# Reshaping a minibinder against a Planctomycetota DNA methyltransferase domain surface

The surface covered by the binder joined helical stretches of the target to neighbouring loops, presenting alanines, prolines, basic side chains and a cluster of aspartates. It belonged to methylated-DNA--[protein]-cysteine S-methyltransferase from Planctomycetota, and the sequence used may represent a single domain.

Target sequence: MLKSFDTALGHMAFLIDGGEVLALTFGYPTAMAARKALNERLDSSASPRSKTTSDPGEDAYLAEQLEERLSRFAEGEAVDFDDLPISIAGLTKFQRQVIAACRAIPWGETSTYGELADSVGHPGAARAVGSVMSNNRIPLVVPCHRVLASGGRLGGYSAPEGLAMKQRLLEAEQAALQELAQ

Starting minibinder, 71 residues: MMTRRQFREAREHVRRTIENPGIQRILLREIDRAYRRGYSRARSERVIARYVEALLGDEESVERVREIFSQ

All structures and changes in binding were computed from predicted interfaces, and none was measured. Each variant was made from the baseline, the best design up to that point. Residues belong to the binder unless identified as the target's.

## 1. I26→V

I26, in helix 2, was shortened to valine. It had no assignable contacts, because the starting design could not be placed reliably on the target. The change was predicted to be damaging and was dropped. Placement remained uncertain, leaving no structural explanation.

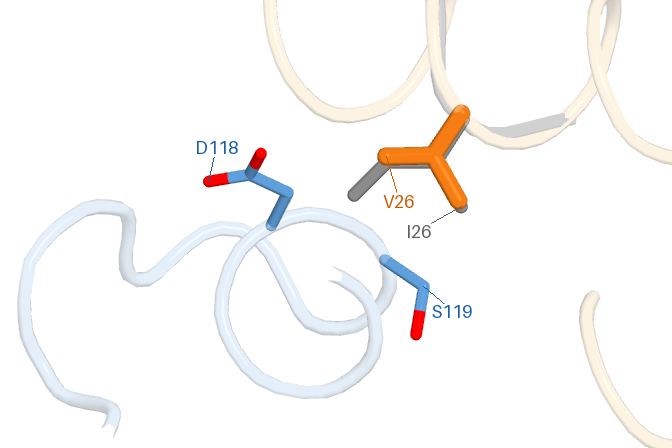
I26→V near target D118 and S119, with the old binder overlaid on the new pose (old side chain gray, new orange, target residues blue). Dashes in these pictures mark polar contacts in a single prediction; the text follows the consensus of the predictions, so the two can differ.

## 2. I23→D and L56→Q

Polar residues replaced I23 in helix 2 and L56 in helix 3, neither of which had known partners. The modelled interface deteriorated, and the baseline stood. With no dependable arrangement, neither change could be singled out.

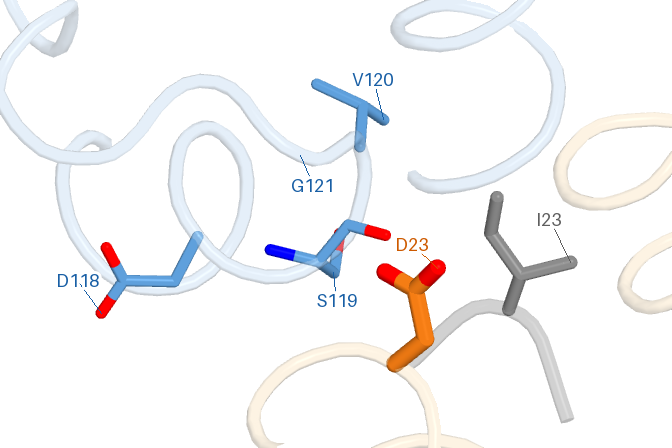
I23→D beside target D118, S119, V120 and G121.

## 3. Y39→F and R50→T

Loop residue Y39 lost its hydroxyl and R50, in helix 3, lost its charge; their earlier contacts were undefined. The pair was predicted to be tolerated, without gain, and was not kept. F39 only grazed target D80, while T50 found no consistent partner.

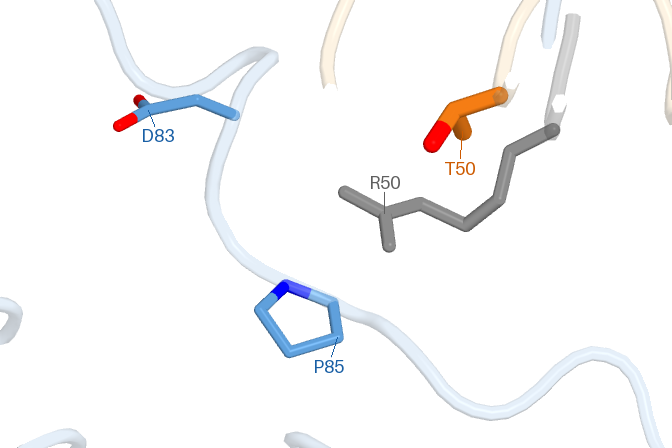
R50→T with target D83 and P85.

## 4. Y51→F

The hydroxyl was removed from Y51, a helix 3 residue with no established contacts. The modelled interface improved greatly, and this variant became the baseline. F51 lay against target D82, A100, R103 and A104. A plain aromatic ring probably suited the alanine methyl groups, where a hydroxyl could be buried without a good partner.

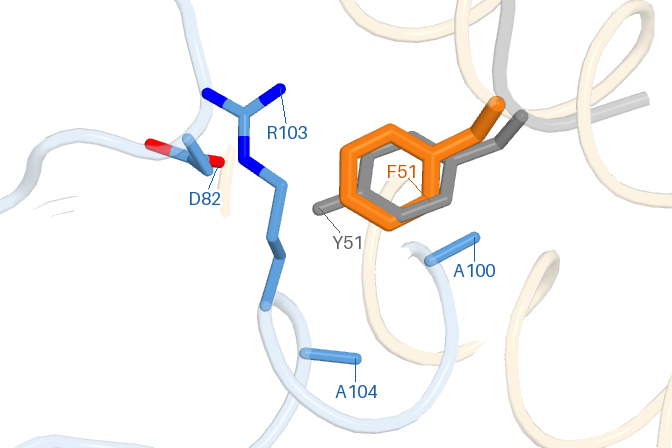
Y51→F among target D82, A100, R103 and A104.

## 5. R33→Y

Tyrosine replaced R33 in helix 2, which had formed a salt bridge with target D82 and a hydrogen bond to the target's A104 backbone. This was predicted to be severely damaging and was discarded. Y33 instead touched and hydrogen-bonded to target D80, while R46 gained a salt bridge with target D83. These apparently could not replace a positive charge beside the acidic loop.

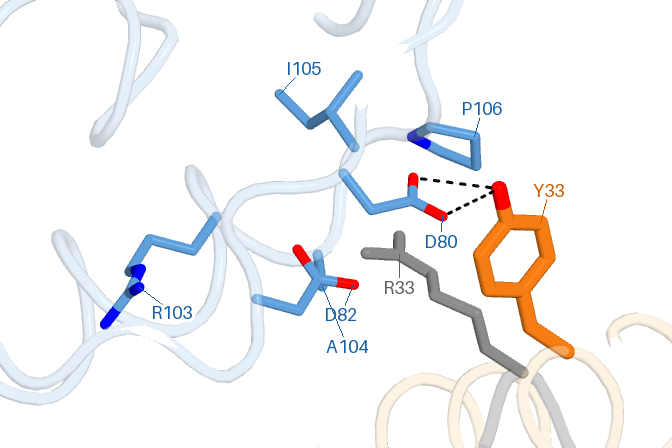
R33→Y with target D80, D82 and R103 through P106.

## 6. V47→T

V47, in helix 3, had rested against target D82 and D83 and was exchanged for the similarly shaped threonine. The change was predicted to be advantageous and was carried forward. T47 retained only the contact with target D83. Its hydroxyl may have suited the acidic surroundings better than a methyl, although no new hydrogen bond appeared.

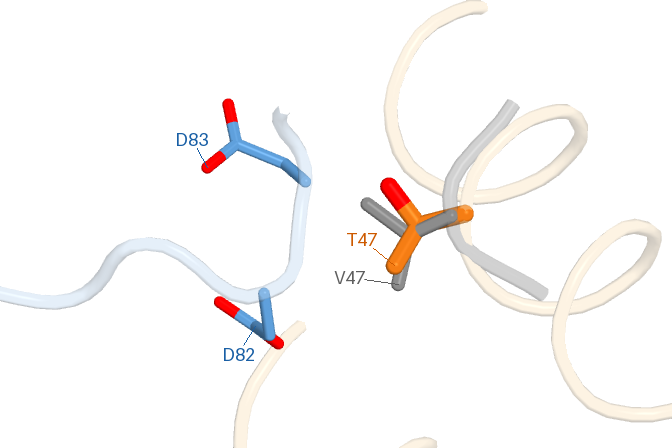
V47→T beside target D82 and D83.

## 7. F51→Y

The hydroxyl was restored to F51, then in contact with target D82, A100, R103 and A104. The modelled interface deteriorated sharply, so phenylalanine stayed. Y51 touched only target A100, suggesting that its polar tip kept the ring from seating fully.

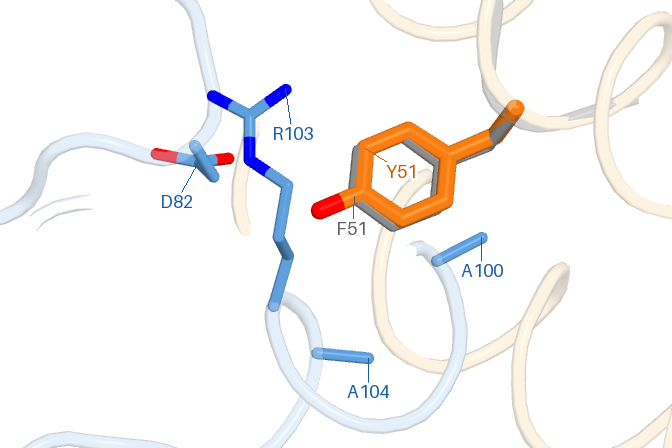
F51→Y with target D82, A100, R103 and A104.

## 8. R33→K

Lysine replaced R33, which in this baseline paired with target D80 and D82 and hydrogen-bonded to the target's A104 backbone. The modelled interface was about as good as before, and arginine was retained. K33 preserved the salt bridges but lacked the backbone bond, and E30 lost contact with target A104. Positive charge therefore seemed to matter more here than arginine's particular shape.

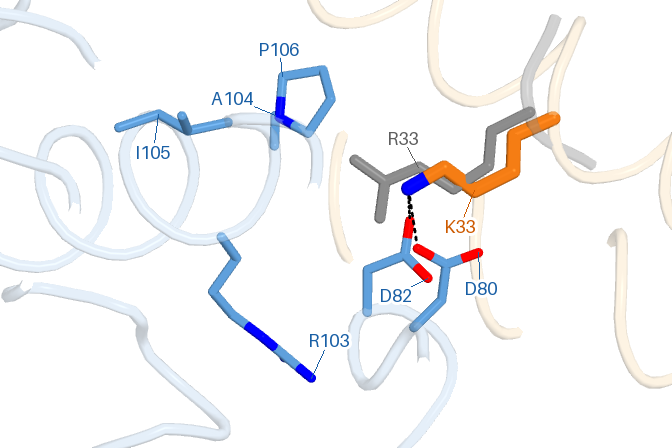
R33→K near target D80, D82 and A104.

## 9. R43→F and A54→G

Both changes fell in helix 3. R43 had formed a salt bridge with target D83 while lying near the like-charged target R69; A54 had brushed target K93, R96, Q97 and A100. Together they were predicted to be highly damaging and were rejected. The binder could no longer be placed reliably. Losing the salt bridge, loosening the helix with glycine, or both could have been responsible.

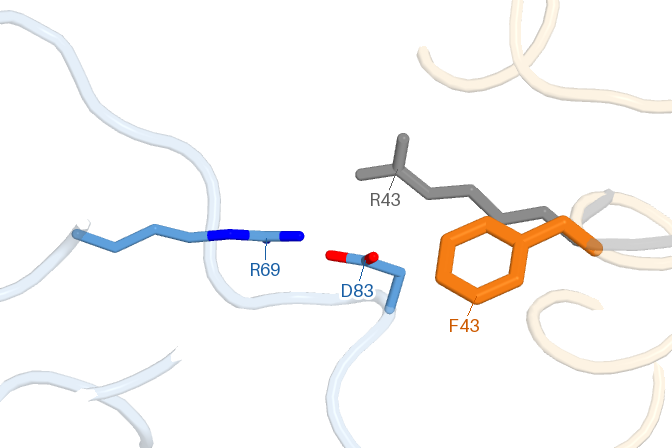
R43→F near target R69 and D83, with the variant overlaid on the earlier pose.

## 10. R43→Y

R43, still paired with target D83, was changed alone to tyrosine. The modelled interface deteriorated markedly, leaving the baseline in place. Y43 lay against target D83 and hydrogen-bonded to its side chain and backbone. Elsewhere, E30 and F51 lost contact with target A104, and Y39 lost its hydrogen bond to target D82. The salt bridge had probably helped position the wider interface.

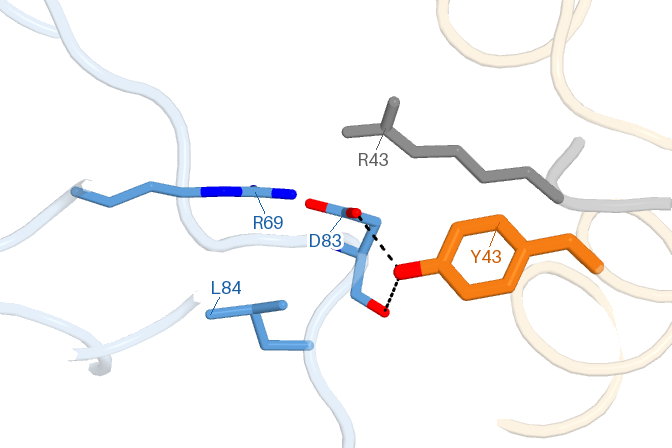
R43→Y with target R69, D83 and L84.

## 11. N20→Q and R46→A

Loop residue N20, which had skimmed target S119, V120 and G121, was lengthened to glutamine. R46 in helix 3, lacking a persistent partner, became alanine. The modelled interface improved, and both changes entered the baseline. Q20 settled against target G121, while A46 made no lasting contact. The longer reach may have helped, but the contributions were not separated.

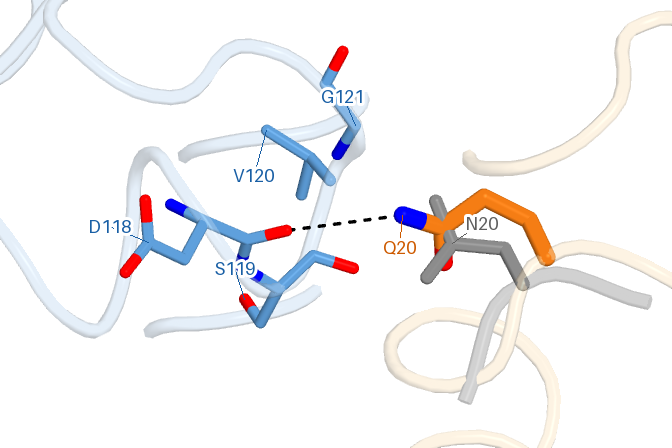
N20→Q beside target D118 through G121.

## 12. Q20→M and R50→N

Methionine replaced Q20, which had touched target G121. Asparagine replaced R50, which had leaned on target P85 and hydrogen-bonded to the target's D83 backbone. The combination was predicted to be damaging and was set aside.

M20 only grazed target V120 and G121. N50 bonded to the target backbone at D82, D83 and L84 but left P85. E53 gained contact with target I88, whereas R29 and R33 stopped packing against target P106 and D82, respectively. Lost packing may have outweighed the added bonds, though either change could have driven the result.

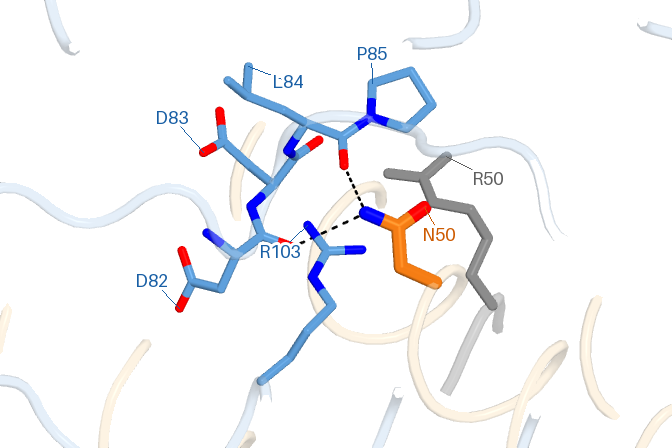
R50→N with target D82 through P85 and R103.

## 13. F51→Y

Tyrosine was tried again at F51, which now lay against target D82, A100 and R103. The modelled interface deteriorated steeply, and F51 was kept. The variant had no reliable placement, again suggesting that the site accommodated a hydroxyl poorly.

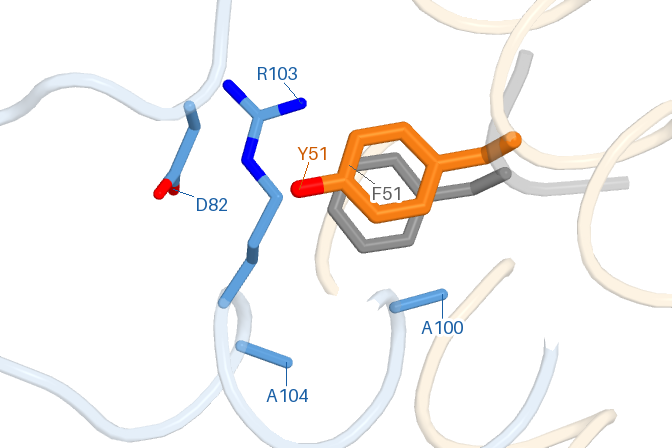
F51→Y near target D82, A100, R103 and A104.

## 14. E30→I

Isoleucine replaced E30 in helix 2, which had touched target A104 and the likewise negative target D82. Predicted to be advantageous, the change joined the baseline. I30 kept the contact with target A104, and R29 now packed there too, although R33 no longer packed against target D82. Relief of charge repulsion and a nonpolar partner for the alanine were the likely reasons.

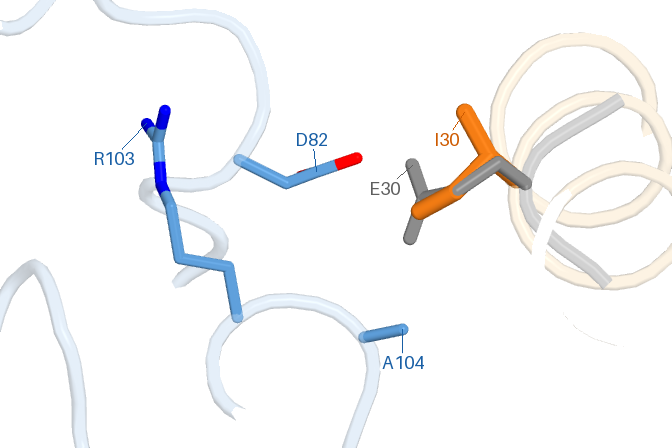
E30→I with target D82, R103 and A104.

## 15. L55→F

L55, in helix 3, was enlarged to phenylalanine. It had contacted target Q97 and A100, with its backbone hydrogen-bonded to that glutamine. The modelled interface deteriorated, so leucine remained. F55 preserved those interactions and reached target A101, but R29 lost its packing on target A104, R33 its backbone bond there, and Y39 its contact with target D83. The bulkier ring may have nudged the binder out of position.

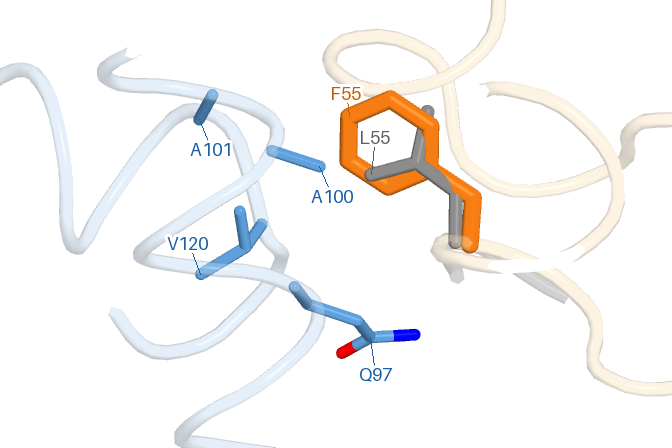
L55→F among target Q97, A100, A101 and V120.

## What the predictions favored

The best design carried N20→Q, E30→I, R46→A, V47→T and Y51→F. Its interface was confidently predicted and, in the model, greatly improved over the start.

Final sequence: MMTRRQFREAREHVRRTIEQPGIQRILLRIIDRAYRRGYSRARSEATIARFVEALLGDEESVERVREIFSQ

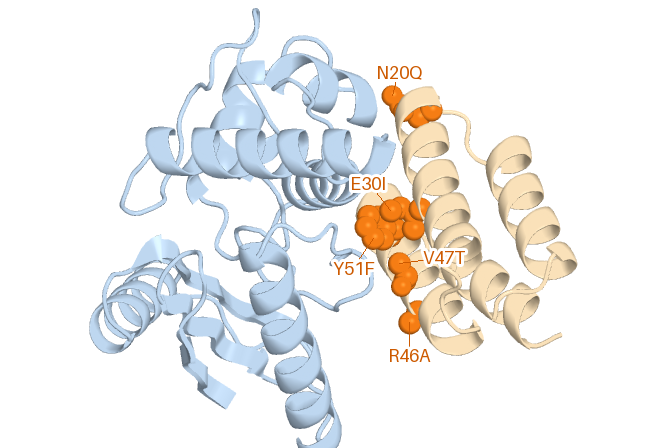
The final complex, with the target pale blue, the binder pale orange and side chains differing from the start as orange spheres.

Against the target's helical patch around A100 and A104, the predictions favored nonpolar side chains of fitting size: phenylalanine at binder position 51, isoleucine at 30 and leucine at 55. Beside target D80, D82 and D83, they favored arginine or lysine at binder position 33, arginine at 43 and threonine at 47. Q20 and R50 had support only from paired changes. I23, I26, R29, R37 and Y39 completed the modelled interface, with their requirements less well defined.

The predictions disfavored a hydroxyl on the ring at 51, extra bulk at 55, a negative charge at 30, and aromatic replacements for the positive residues facing the target's acidic loop, even when these made new hydrogen bonds.